Design review of a nanobody against an ADF-H domain-containing protein

A phenylalanine on a helix rich in acidic side chains was the most distinctive residue of the site on this target, an ADF-H domain-containing protein. All structures and binding outcomes described here were computed, and none was measured.

Target sequence: MASGVALTDECLNVYLDLQSKKKYRYILYKLSDDFKEIVVDFAAPRDDSEDVKEAYDEFCGKLFAAENAGQGRYGVFDVHYQVDSRELDKVVFITWVTDSLPIKQKMLYASSNKALRAKMTGIHTEIQCNDASDLKLENVIAKCRQKSYE

Starting nanobody: EVQLVESGGGLVQPGGSLRLSCAASGFTIRYYRMSWVRQAPGKGLEWIGRISYLGDTDYNPSLKSLVTISRDNSKNTLYLQMNSLRAEDTATYYCARQDNFYYRKGPEGLAYWGQGTTVTVSS

Predicted starting complex, target first:
Amino acid sequence: MASGVALTDECLNVYLDLQSKKKYRYILYKLSDDFKEIVVDFAAPRDDSEDVKEAYDEFCGKLFAAENAGQGRYGVFDVHYQVDSRELDKVVFITWVTDSLPIKQKMLYASSNKALRAKMTGIHTEIQCNDASDLKLENVIAKCRQKSYE
Amino acid sequence: EVQLVESGGGLVQPGGSLRLSCAASGFTIRYYRMSWVRQAPGKGLEWIGRISYLGDTDYNPSLKSLVTISRDNSKNTLYLQMNSLRAEDTATYYCARQDNFYYRKGPEGLAYWGQGTTVTVSS
């Protein structure tokens, strides 16, 4: 049964701008203040001159700011990495829900995850992140590599 | 209230090593990028390096062989290890917290500073 949290067309349209049009490097989604909707929190414009490692560091900084405020996030990041001289781009979906969040928020993020994910075609890897060690870029890339062999 | 208190400075002989500490209070250090900056007598500010949210470090290229930045999140403390010290490393050393919305490296955009600890490298 759905949580009652609504998804807006903007959430999907911004995702498609990242996935199809390569307009964004990453997107953050959050629960609205009244907990009735999932909304776009931030969409980072793509700048191919920018180091992807720096963009990922910025992304993590925003996740930590959310945790410090007692909030969770969903994140979509277009990860660029190299394997055997090949350069790969994989879109990852990250759920940022830490143990310190209020129980209501944990429940709403958990129950809304599937509805949001169902509309996001082209996600290569989905990762549940509960603490800082889950966010390490090498771990994210390792999961992308594992999925590529399967 | 955000506070940063540096310690561990003092007199050290050339070739020596020293570890500086920066005790943070009023915030949790792991949620922020943290930097070390120094100012030699009569000189401007010189950025030493930073440690980011997940522990990745970046250093001033001219100093990278001499310094190591680390932190202990359980003690809410930032460290600067300095090795093979020379007379030109005599300076006041500051730790600083970067504002979450400022992404440039260097002393510009560092919002909260400690009072500094003085290192003197001399025979």

Residues are numbered sequentially along each chain, without an antibody scheme. The phenylalanine, target F64, was met by binder Y31 from CDR1 and by Y53 and L54 from CDR2. Around it, binder R30 formed a salt bridge with target E67, binder R33 with target D57, and binder R50 and K105 with target E54. This design served as the first lead.

1. The binder received Y31D in CDR1, and the predicted outcome for binding was a decline. Y31 had rested against target F64, E67 and N68, whereas the candidate could not be placed reliably on the target. Aspartate probably cost that aromatic packing while bringing a negative charge toward E67. Y31 was kept.

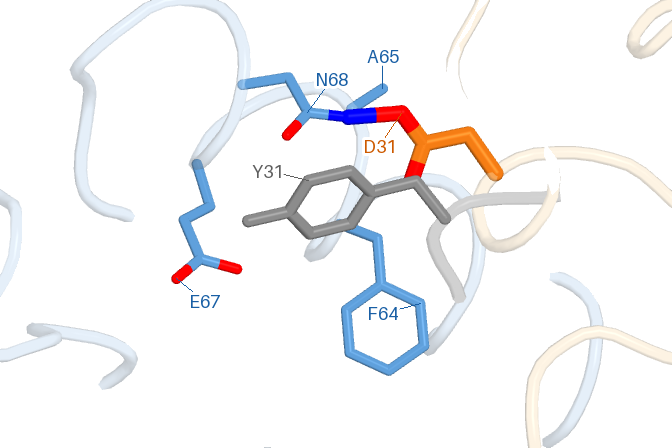
Y31D beside target F64, A65, E67 and N68, with the old side chain in gray, the new one in orange and target residues in blue. The close-ups each come from a single predicted structure, whose polar contacts are dashed; a bond that most other predictions lack is treated as absent in the text.

2. Y53D in CDR2 was evaluated for its effect on binding, and the computed call was strongly unfavorable. The tyrosine had lain along the target helix over D57, G61 and F64, and no dependable binding arrangement emerged without it. Glycine leaves room on a helix surface for a ring to settle. Aspartate likely left that space at G61 unfilled and repelled D57.

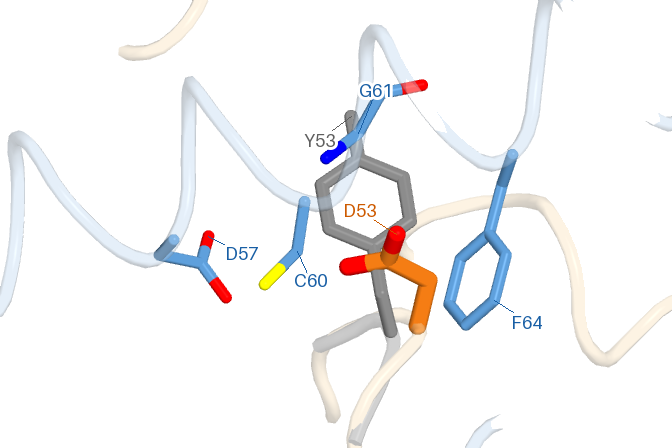
Y53D, laid onto the earlier design's pose, with target D57, C60, G61 and F64.

3. As I read the prediction, R33H in CDR1 was a large loss for binding. R33 had formed a salt bridge with target D57, and the candidate's position on the target was uncertain. Histidine is shorter than arginine and mostly uncharged at neutral pH, so it presumably lacked both the reach and the charge for that pairing.

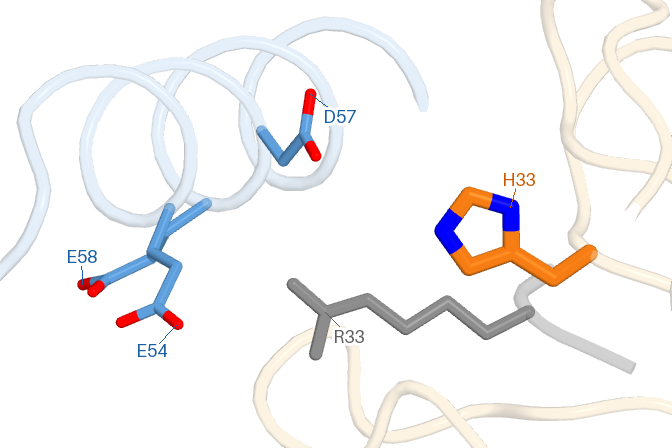
R33H with target E54, D57 and E58.

4. All told, the Y53H candidate was predicted to bind much more weakly than the current lead. Tyrosine's packing against target D57, G61 and F64 gave way to a poorly defined complex. A ring alone was apparently insufficient, since histidine is smaller and more polar and would cover this surface less well.

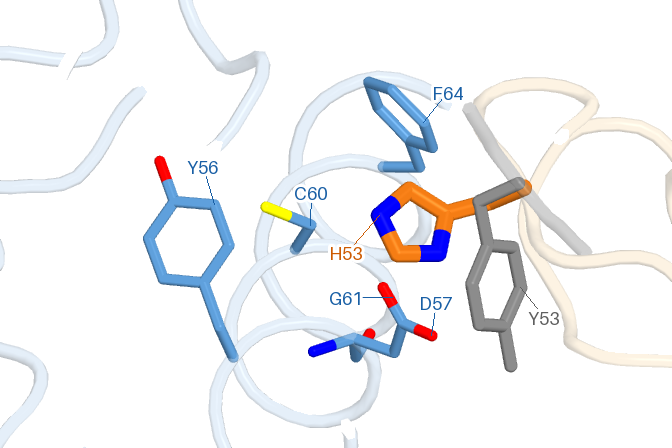
Y53H with target Y56, D57, C60, G61 and F64.

5. L54Y was introduced in CDR2, and the modelled outcome was a steep decline in binding. Leucine had nestled among target C60, F64, A132 and L135, with a backbone hydrogen bond to target K136. The candidate had no trustworthy placement. This hydrophobic pocket between helices may have been too confined for a long, rigid ring with a polar tip.

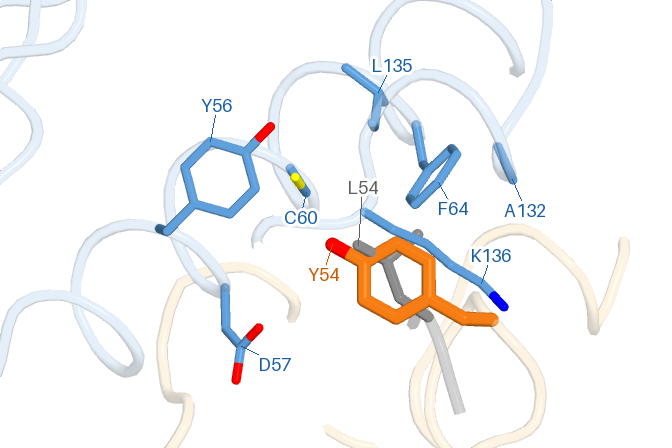
L54Y among target Y56, D57, C60, F64, A132, L135 and K136.

6. Y53S was assessed, and the predicted effect on binding was strongly unfavorable. With the ring gone from target D57, G61 and F64, the binder found no convincing orientation. Serine carries no charge, so the result suggested that losing the large packing surface was damaging even without repulsion. The starting design remained the current lead.

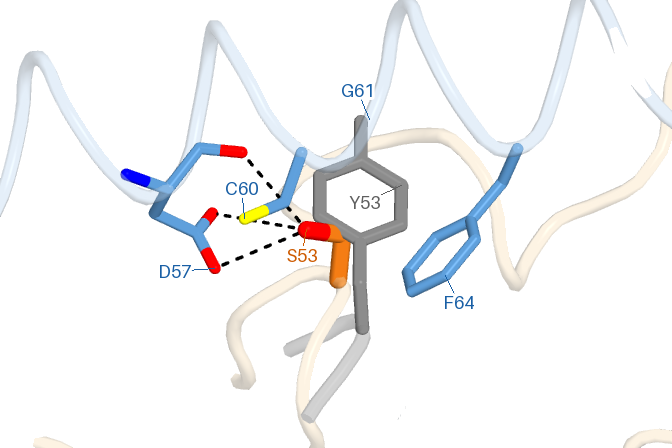
Y53S with target D57, C60, G61 and F64.

7. On my reading, S52N in CDR2 was a predicted gain for binding. Asparagine hydrogen bonded to target D57, as serine had. The new contacts arose elsewhere: binder R30 packed against target F64, and binder Y53 gained hydrogen bonds to the side chain and backbone of D57. The longer amide may have preserved its own bond while letting the neighboring residues sit better. This candidate became the current lead.

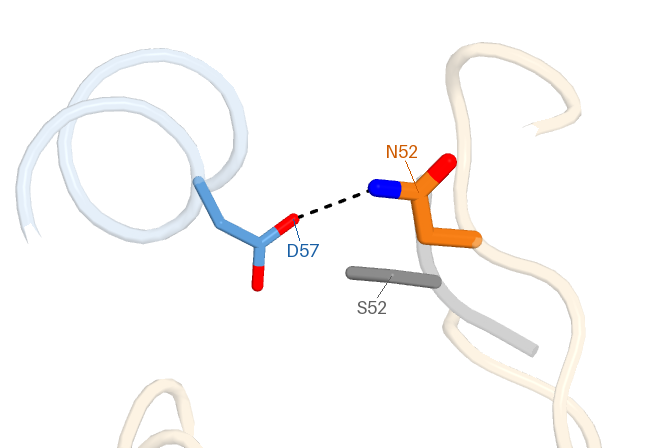
S52N beside target D57.

8. Overall, the L54M candidate was expected to bind far more weakly. Methionine retained leucine's packing with target C60, F64, A132, L135 and K136, as well as the backbone hydrogen bond to K136, so the local contacts did not explain the drop. Elsewhere, binder Y53 lost its packing against target D57, and binder F101 lost its hold on target A65. Together with L54Y, this suggested that leucine's compact, branched shape helped seat the whole binder. L54 stayed.

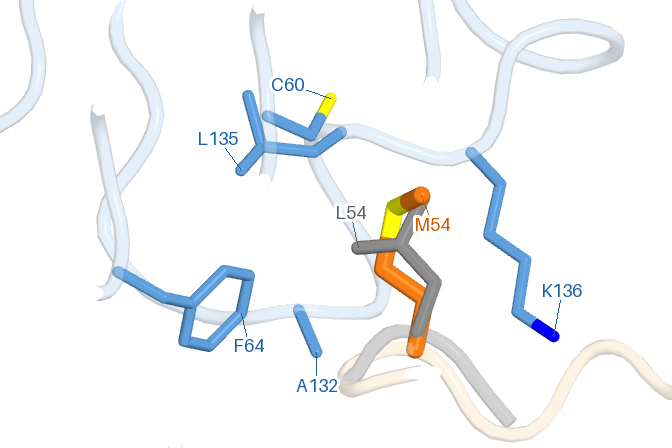
L54M among target C60, F64, A132, L135 and K136.

9. The current lead was given N52H, and the computed outcome was a sharp decline in binding. N52 had hydrogen bonded to target D57, but the histidine candidate yielded no reliable complex. Serine and asparagine had both been accommodated, so the ring was plausibly too bulky or badly angled for that bond.

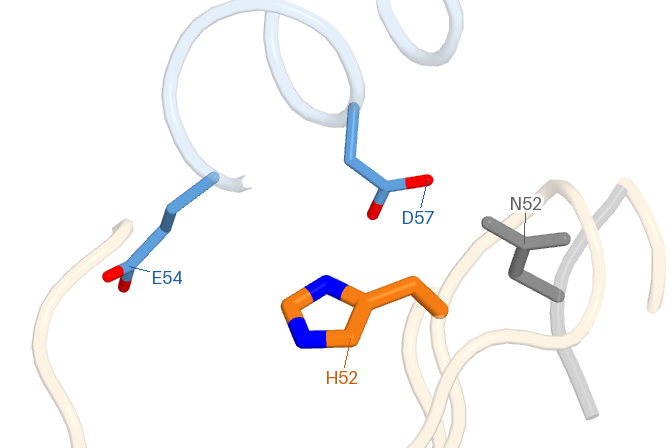
N52H with target E54 and D57.

10. Y53F was evaluated, and the call on predicted binding was strongly favorable. Removing the hydroxyl eliminated the hydrogen bonds to target D57, while the ring still packed against target D57, C60, G61 and F64. Burying a hydroxyl means stripping away its water, and those bonds may not have repaid the cost. Alongside the aspartate, histidine and serine results, this pointed to a preference for a large nonpolar ring. Y53F joined S52N in the current lead.

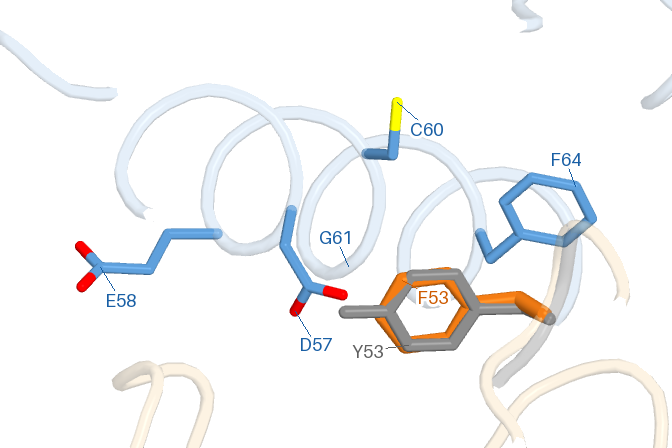
Y53F with target D57, E58, C60, G61 and F64.

11. By my reading of the prediction, N52D in CDR2 with N100S in CDR3 was a heavy loss for binding. At binder position 52, the hydrogen bond to target D57 was replaced by a close approach of like charges, and binder F53 stopped packing against D57. Position 100 had no persistent target contact with either side chain. Repulsion was the likelier cause, although the mutations were not tested separately. Neither was kept.

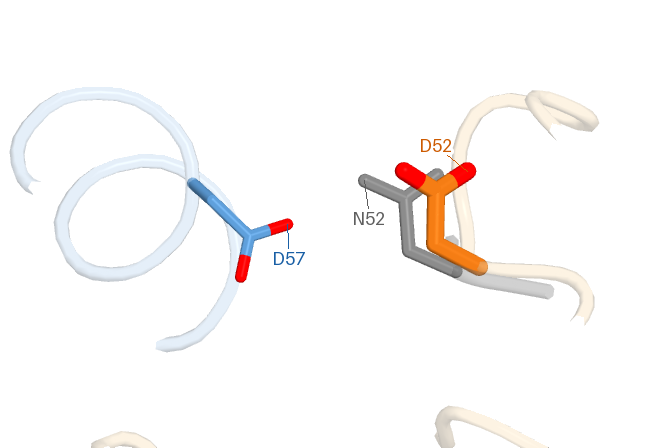
N52D beside target D57.

12. On balance, the candidate with F101E in CDR3 was predicted to bind about as well as the current lead. Phenylalanine had covered target G61, K62 and A65, whereas glutamate formed a salt bridge with K62. The charge pair may have offset the lost packing, or the position may have contributed little either way. The current lead retained F101.

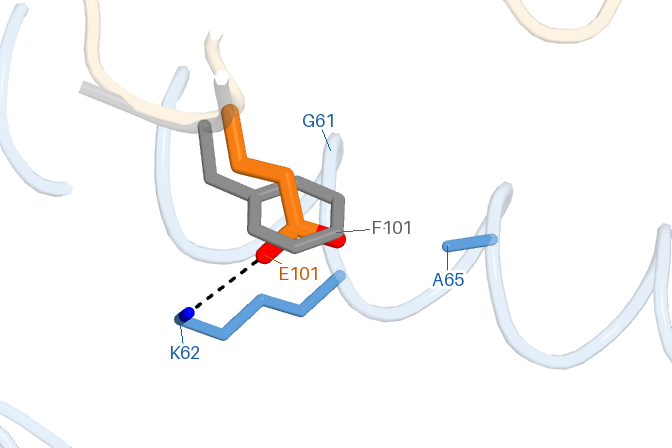
F101E with target G61, K62 and A65.

13. N52H was made again, now alongside binder F53, and the predicted outcome was a large decline in binding. In place of a defined complex with N52 bonded to target D57, there was once more no dependable placement. The poor fit of histidine therefore seemed to hold whether its neighbor was tyrosine or phenylalanine. N52 stayed.

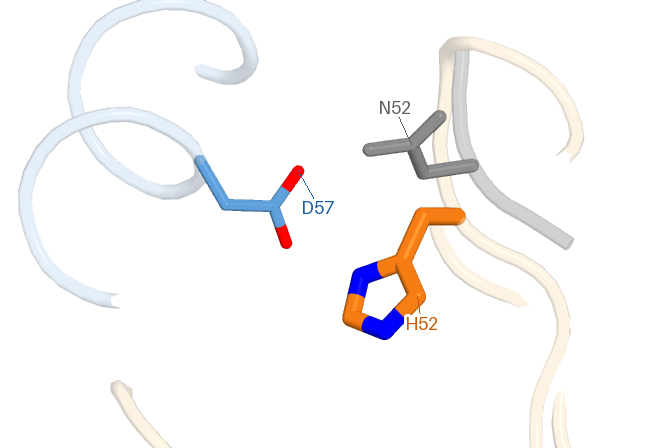
N52H beside target D57.

14. Q98D and Y102K in CDR3 were evaluated together, and the computed call on binding was favorable. Y102 had only grazed target E58, while K102 packed against it and formed salt bridges with both E58 and target loop residue E50. Neither glutamine nor aspartate at binder position 98 made lasting contact with the target. A long, positive side chain suits this acidic patch, making lysine the more plausible contributor, but no candidate isolated it. Both mutations entered the current lead.

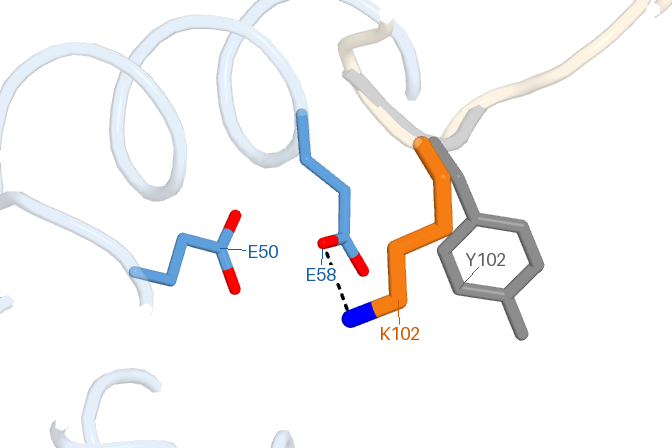
Y102K with target E50 and E58.

15. As I saw it, F101G was a non-event for predicted binding. The ring's packing against target G61, K62 and A65 disappeared, and glycine merely brushed target E58. Binder Y103 gained a backbone hydrogen bond to E58, while binder F53 lost its packing against target D57. As with F101E, the ring appeared dispensable, perhaps because the loop could make other contacts. The current lead was unchanged.

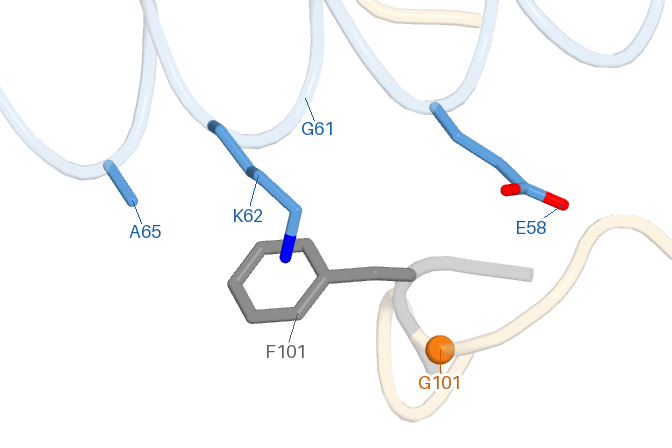
F101G with target E58, G61, K62 and A65.

The best design overall carried S52N, Y53F, Q98D and Y102K. It was predicted to bind far better than the starting nanobody, and its interface was modelled with confidence.

Final nanobody: EVQLVESGGGLVQPGGSLRLSCAASGFTIRYYRMSWVRQAPGKGLEWIGRINFLGDTDYNPSLKSLVTISRDNSKNTLYLQMNSLRAEDTATYYCARDDNFKYRKGPEGLAYWGQGTTVTVSS

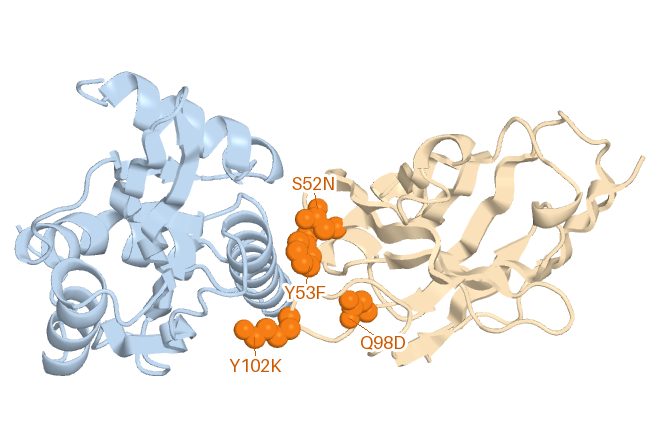
The whole final complex, with the target in pale blue, the binder in pale orange and the side chains that differ from the start as orange spheres.

The predictions favored a closely fitted hydrophobic center supplied by CDR2. Binder position 53 did best with phenylalanine lying over target G61 and F64, and position 54 with leucine in the pocket lined by target C60, F64, A132 and L135. Beside them, binder position 52 favored a small, neutral hydrogen bond donor for target D57, with asparagine ahead of serine. In CDR1, tyrosine at position 31 was preferred to aspartate against target F64 and E67.

Around that center, the predictions favored positive side chains facing the target's acids. Binder R33 paired with target D57 and did not tolerate histidine. Binder K102, introduced together with D98, reached target E50 and E58, and binder R30, which was never varied, paired with target E67. Position 101 was permissive, accepting glutamate or glycine with little predicted change. The binder substitutions to avoid were small or polar residues at 53, tyrosine or even methionine at 54, histidine at 33 or 52, and aspartate at 31 and probably at 52.